Mutational analysis of a nanobody against a BrnT family toxin

The target is a bacterial BrnT family toxin: MRISYDPNKSQRNLQERQLAFDEVKDFDWQTAIIWQDTRFDYPEPRFLSLGLLNERLHSLCFTPIEGGIRVISFRKANKREMKQYEQERNVSL

The starting nanobody, numbered sequentially rather than by an antibody scheme, is: QLQLVESGGGLVQAGGSMRLSCAASRNTADMLVGWHRQAPGKQRELVAKILESLPIYADSVKGRFTISRDNTKNTVYLQMNSLKVEDTAVYYCAALNLITGPEYWGQGTQVTVSS

Predicted complex (target, then binder):
Amino acid sequence: MRISYDPNKSQRNLQERQLAFDEVKDFDWQTAIIWQDTRFDYPEPRFLSLGLLNERLHSLCFTPIEGGIRVISFRKANKREMKQYEQERNVSL
Amino acid sequence: QLQLVESGGGLVQAGGSMRLSCAASRNTADMLVGWHRQAPGKQRELVAKILESLPIYADSVKGRFTISRDNTKNTVYLQMNSLKVEDTAVYYCAALNLITGPEYWGQGTQVTVSS
Repeated sequence: MRISYDPNKSQRNLQERQLAFDEVKDFDWQTAIIWQDTRFDYPEPRFLSLGLLNERLHSLCFTPIEGGIRVISFRKANKREMKQYEQERNVSL
Repeated sequence: QLQLVESGGGLVQAGGSMRLSCAASRNTADMLVGWHRQAPGKQRELVAKILESLPIYADSVKGRFTISRDNTKNTVYLQMNSLKVEDTAVYYCAALNLITGPEYWGQGTQVTVSS
């Protein structure tokens, strides 16, 4: 899977959250939940995902590209997102 | 309503290849479409899924299976290479609308890998 991103955004995320965007390569897509972000009329489709990285739930915002994704944001999940994940993961495709 | 019909299953020797097709009754380009499998006595598990052009694979099939989509035919394919006996299962096509939430499932197609 190709992982593309703004290097400046990744560096800022690493400094502020100790989380480089390249770590998305180890994101557990198999058990992740995915939905479309429809809060705004984005110029490209935006998707949100809750999934495990190193046994900790994370929130990922991305858009699909040829052979992979472009990472928009990446962070640890909050308590509300942890509840959402527990409620939805059993029946998600 | 959406109908999904799997085809292409059958008997194959270990190390062989097989291609499954999932024909949809209407366009699924805006949906998450995927393959799950269930072996006798086991729980159903994800094999592969595709969101637009983004393929996602179970670890057990990475590098051996390829999911692809042809929106002009409303069809999703699963190319299965280097098949193992443990790949023996009923393979189900499923589609999920990521906005409205309904899931749709096909009837399944049997894949049997003999040693």

All structures and binding outcomes described here are computed, not measured.

With L54F, in CDR2, the nanobody is predicted to bind more tightly. The starting design has no reliable docked position, whereas the mutant settles Phe54 against target Met1, Trp29, Phe62, Gly68 and Ile69. An aromatic ring probably fills this hydrophobic patch better than leucine does. This mutant becomes the parent, the best design so far and the basis for further mutation.

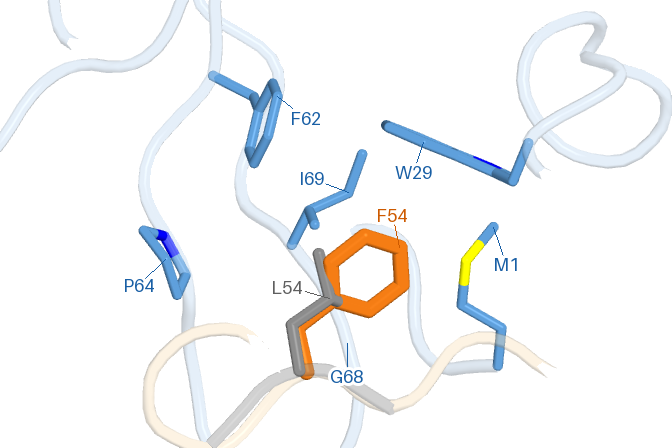
L54F is shown with target Met1, Trp29, Phe62 and Ile69, the old side chain in gray, the new in orange and the target residues in blue. These views use one predicted model apiece and draw its polar contacts as dashes; the text follows the consensus of the predictions, so the two can differ.

After L32V and A58Y, the binder is expected to hold the target far more loosely than the parent does. In the parent, Leu32 of CDR1 rests against target Leu93, and Ala58 of CDR2 grazes target Gln30. The mutant cannot be placed reliably; valine may fall short, or tyrosine may crowd its neighbors. Neither mutation is kept.

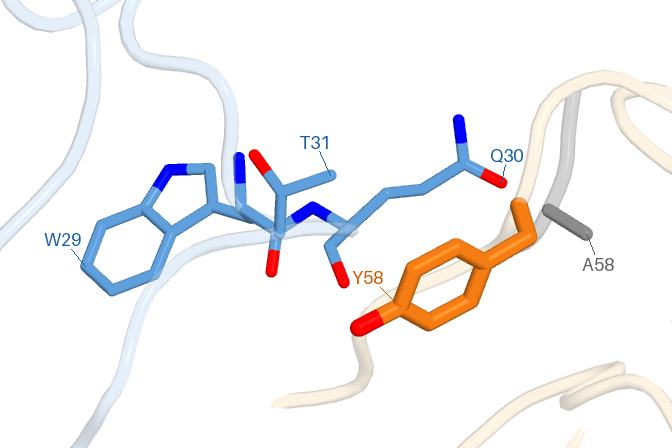
A58Y is overlaid on the parent's pose near target Trp29, Gln30 and Thr31.

Predicted affinity for the L51Y/E103W mutant falls steeply, and the parent stands. Binder Leu51 had nestled among target Phe47, Phe62 and Pro64, while Glu103 in CDR3 brushed the target's C-terminal tail. No dependable complex emerges, possibly because one of these sites cannot accommodate a bulky ring.

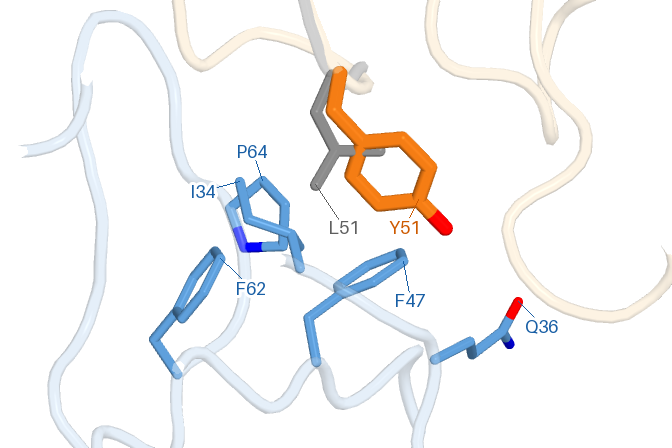
L51Y is overlaid on the parent's pose among target Phe47, Phe62 and Pro64.

With F54W and I99Q, modelled binding is tighter, and both mutations are carried forward. Binder Trp54 covers the same target residues as the phenylalanine. In CDR3, Gln99 preserves isoleucine's packing against target Gln36 and Thr38, and its amide adds a hydrogen bond to Gln36. Binder Lys49 and Glu103 also gain bonds to the target backbone, although binder Asp59 loses one to target Gln30. The larger ring, the amide or both could be responsible.

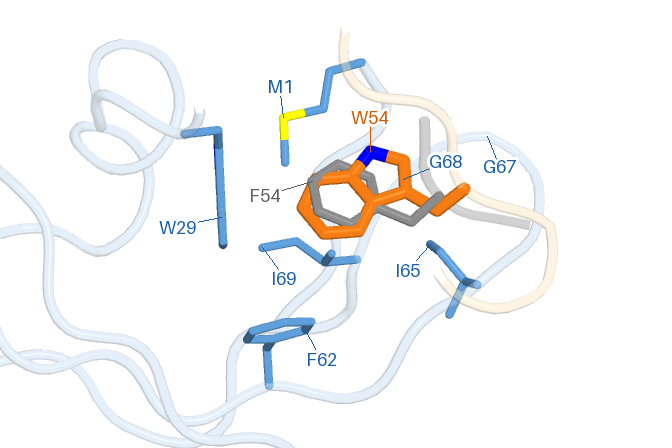
F54W is shown with target Met1, Trp29, Phe62, Gly68 and Ile69.

After V33F, the binder's computed hold is much weaker, with no well-defined docking, so valine stays. Val33 in CDR1 only skims target Leu93. That marginal contact explains little, but the space around it may be too small for a phenyl ring.

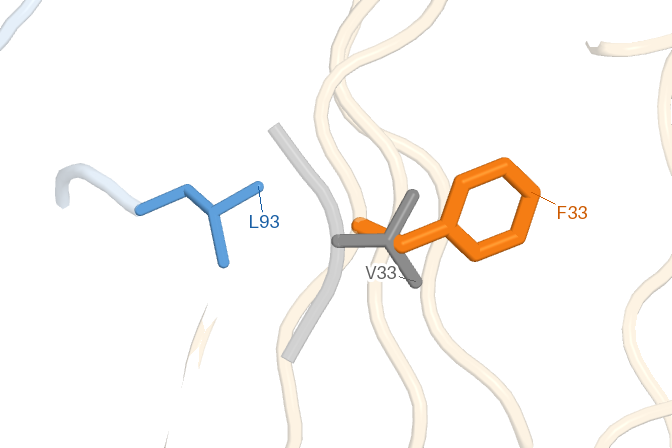
V33F is shown beside target Leu93.

Predicted affinity for the G34W/E52L mutant drops sharply, and it is discarded. The parent's Gly34 lies at the edge of target Leu93, and its Glu52 leans on target Pro64. Tryptophan may not fit where glycine did, although without a reliable structure the loss cannot be assigned to either mutation.

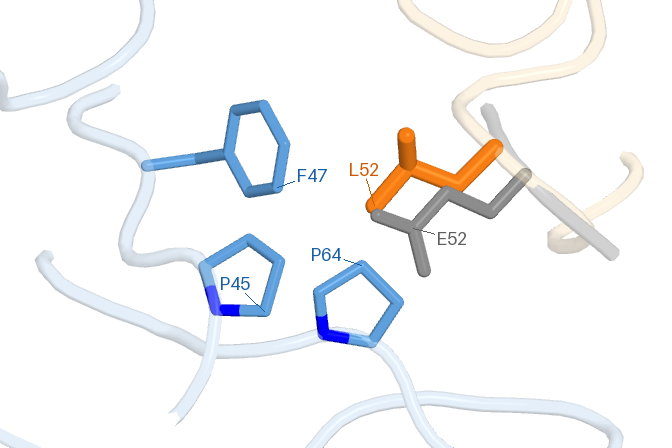
E52L is overlaid on the parent's pose near target Pro45, Phe47 and Pro64.

With E52A and I56T, the nanobody is predicted to bind far more loosely, and its placement becomes uncertain. Both mutations shrink CDR2 side chains, plausibly weakening the packing of binder Glu52 against target Pro64 and of binder Ile56 against target Trp29. The parent is retained.

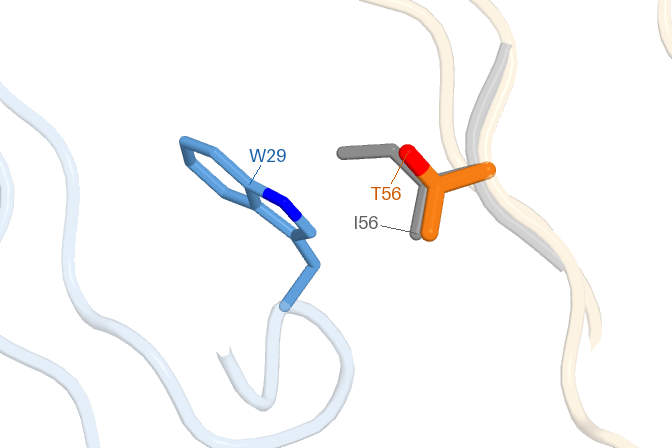
I56T is overlaid on the parent's pose beside target Trp29.

After Y57L and L98H, the modelled grip is much looser, and neither is adopted. Binder Tyr57 had only light contact with target Gln30, but Leu98 in CDR3 lay against target Ile34, Trp35 and Phe47, its backbone hydrogen-bonded to that of target Gln36. Polar histidine may suit this greasy surface poorly, though the mutant gives no trustworthy complex to inspect.

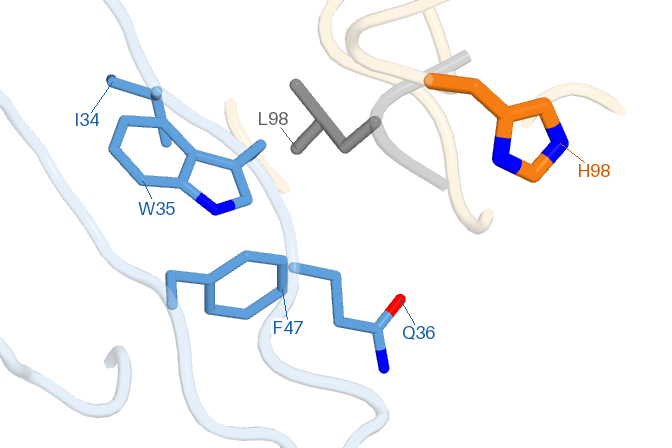
L98H is overlaid on the parent's pose among target Ile34, Trp35, Gln36 and Phe47.

Predicted affinity for the W54L mutant goes down, so the parent keeps tryptophan. Leucine still reaches target Met1, Gly68 and Ile69 but misses Trp29 and Phe62, and binder Lys49 loses its hydrogen bond to the backbone of target Trp29. This single mutation suggests that reaching the aromatic side of the patch is useful.

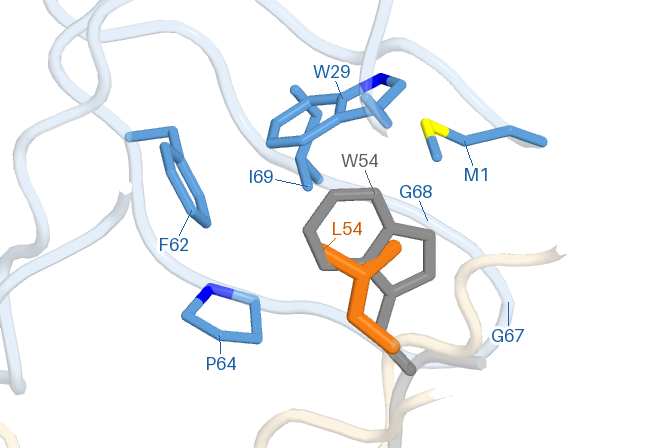
W54L is shown with target Met1, Trp29, Phe62, Gly68 and Ile69.

With E52R and G101R, the nanobody is computed to bind more tightly and becomes the new parent. Binder residue 52 trades target Pro64 for Pro45. In CDR3, Gly101 had no lasting contact, whereas Arg101 lies against target Trp35 and forms a salt bridge with target Glu88. A long, positive side chain suits such an aromatic and acidic pair, but the two arginines' contributions are not separated.

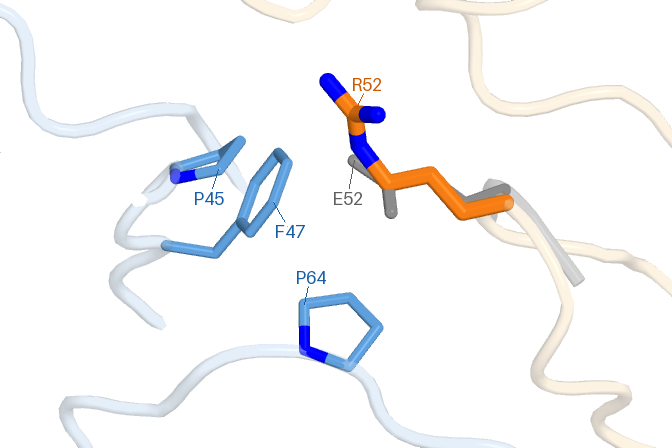
E52R is shown with target Pro45, Phe47 and Pro64.

After A95L and Q99N, the binder is expected to hold on far more weakly, and both are dropped. The nanobody shifts on the target. Its Leu95 lacks alanine's slight contact with target Leu93, and its Leu32, His36 and Lys49 stop packing there too. The shorter Asn99 gives up target Gln36 and Thr38 for Trp35. Extra bulk at 95 or reduced reach at 99 could drive the shift.

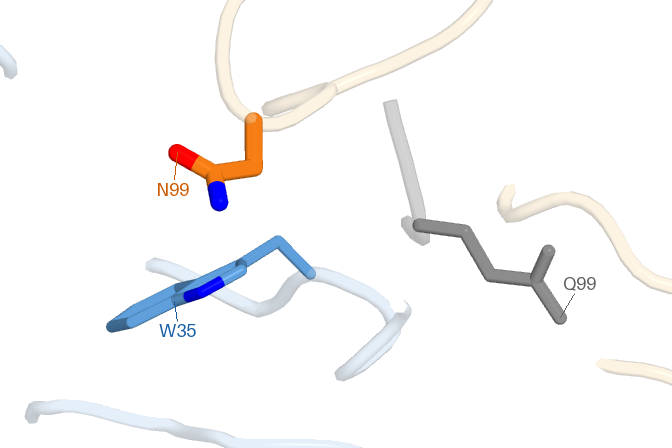
Q99N is shown beside target Trp35, with the parent overlaid on the mutant's pose.

Predicted affinity for the K49T/L98E mutant falls greatly, with no dependable binding mode, and the parent is unchanged. Threonine is probably too short to replace binder Lys49, which bonds to the backbone of target Trp29 and flanks target Leu93. Glutamate at 98 would also bring a charge against target Ile34, Trp35 and Phe47.

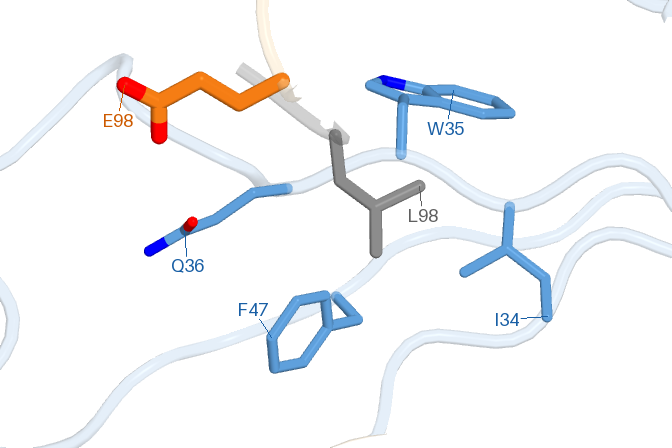
L98E is overlaid on the parent's pose among target Ile34, Trp35, Gln36 and Phe47.

With W54L and A58T, modelled binding is about the same as that of the parent, which is kept. Binder residue 54 loses target Gly68, and binder Lys49 loses its bond to target Trp29. However, the Thr58 hydroxyl can bond to target Gln30, which alanine only grazed, and binder Ser53 gains a bond to the backbone of target Ile65. Gains and losses may cancel.

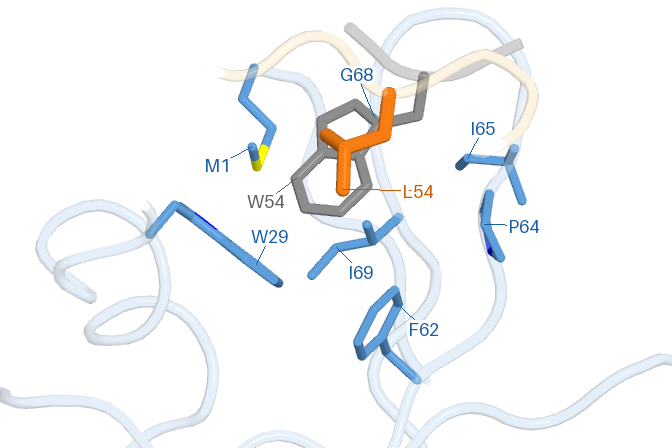
W54L is shown with target Met1, Trp29, Phe62, Ile65 and Ile69.

After L32I and V33A, the computed hold is looser, and CDR1 is left as it was. Binder Ile32 still meets target Leu93, but Ala33 loses valine's faint contact, and binder Glu103 no longer bonds to that leucine's backbone. Together the mutations may loosen the fit around the target's tail.

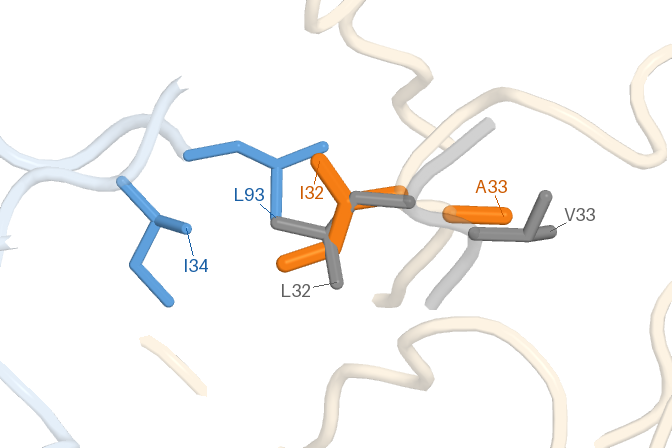
L32I and V33A are shown with target Ile34 and Leu93.

Predicted affinity for the R52L/W54N mutant is far lower, and it is set aside without a reliable docked structure. Small, polar asparagine seems a poor substitute for tryptophan against target Met1, Trp29 and Phe62, although replacing binder Arg52 beside target Pro45 may also matter.

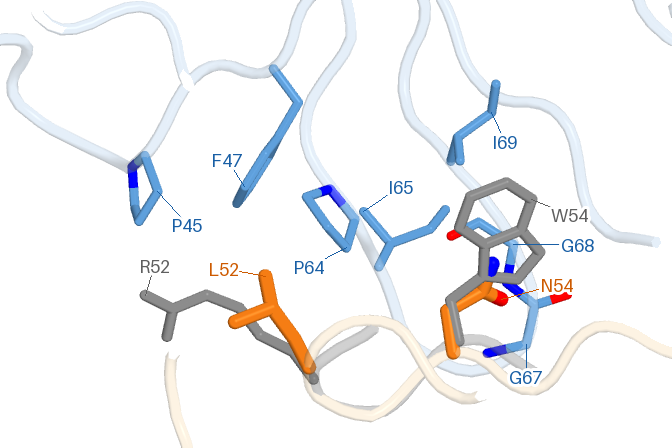
W54N and R52L are overlaid on the parent's pose near target Pro45, Phe47, Pro64 and Ile69.

With W54L and E103R, the nanobody is predicted to bind far more tightly, and this mutant becomes the parent. Binder Glu103 had bonded to the backbone of target Ser92 and Leu93. Arg103 instead bonds to the backbone of target Asn90, Val91 and Ser92 and lies along Val91 and Leu93; its guanidinium group is a good donor for exposed carbonyls. Binder Tyr57 and Asp59 gain bonds to target Gln30, while Leu54 gives up target Trp29 and Phe62. Because W54L alone was unfavorable in an earlier parent, arginine may be outweighing that cost, but E103R is not tested alone.

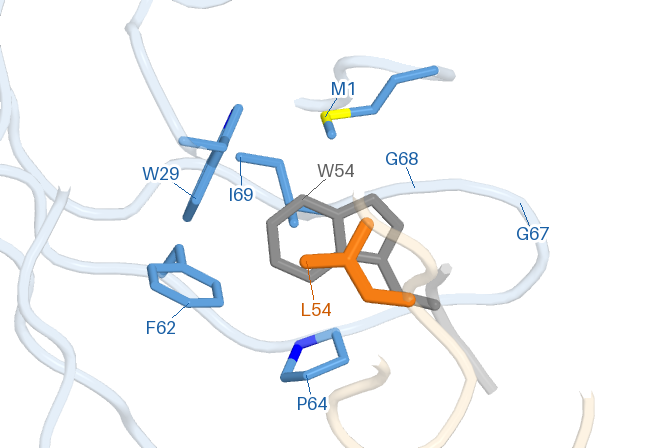
W54L is shown with target Met1, Trp29, Phe62, Gly68 and Ile69.

After L51V and L96N, the expected hold is much weaker, and both leucines are retained. Binder Val51 touches target Ile34 and Phe47 but no longer Phe62 or Pro64. Polar Asn96 loses leucine's packing against target Leu93, from which binder Leu32 and His36 also disengage. Two hydrophobic clusters thus appear to be eroded at once.

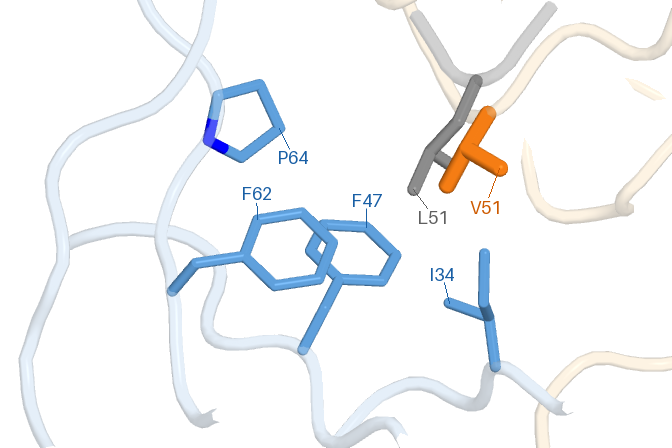
L51V is shown with target Ile34, Phe47, Phe62 and Pro64.

Predicted affinity for the P102E mutant stays about the same, and the parent is kept. Neither proline nor glutamate at this CDR3 position makes persistent contact with the target, which probably explains the tolerance despite a few contact changes elsewhere.

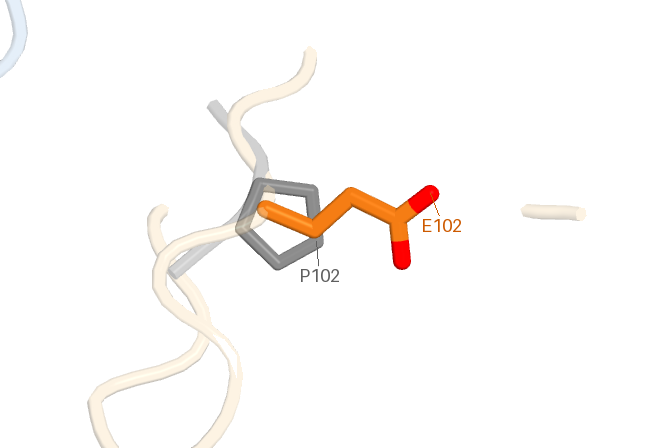
P102E is shown with no target residue close enough to draw.

The best design overall carries E52R, I99Q, G101R and E103R, with position 54 back at leucine. It has a confidently modelled interface and far higher predicted affinity than the starting nanobody. Its sequence is: QLQLVESGGGLVQAGGSMRLSCAASRNTADMLVGWHRQAPGKQRELVAKILRSLPIYADSVKGRFTISRDNTKNTVYLQMNSLKVEDTAVYYCAALNLQTRPRYWGQGTQVTVSS

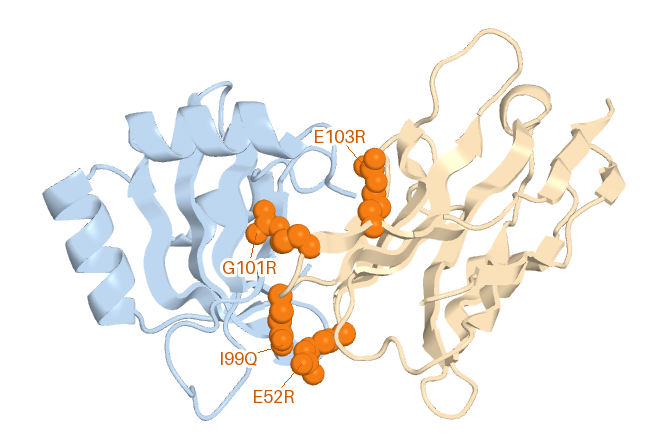
The final complex is shown with the target in pale blue, the binder in pale orange and the side chains that differ from the start as orange spheres.

The predictions favor a binder that surrounds the target's terminal Leu93, here with Leu32, His36, Lys49, Ala94 and Leu96. They also favor leucines at binder positions 51 and 98 against the target's aromatic surface around Phe47, and Ile56 against target Trp29. Binder position 54 appears to need a hydrophobic side chain for the patch around target Met1 and Ile69: aromatics do better in single comparisons, but leucine serves alongside Arg103.

Around these nonpolar contacts, the favored designs use long polar side chains: Lys49 to the target backbone, Gln99 to target Gln36, Arg101 to target Glu88 and Arg103 to the backbone of the tail, with Arg52 lying across target Pro45, Phe47 and Pro64. The predictions disfavor a bulky ring at binder position 33. On the less direct evidence of paired mutations, they also disfavor added bulk at 34 or 95, resizing Leu51, shortening 49 or 99, and polar or charged replacements at 54, 56, 96 or 98.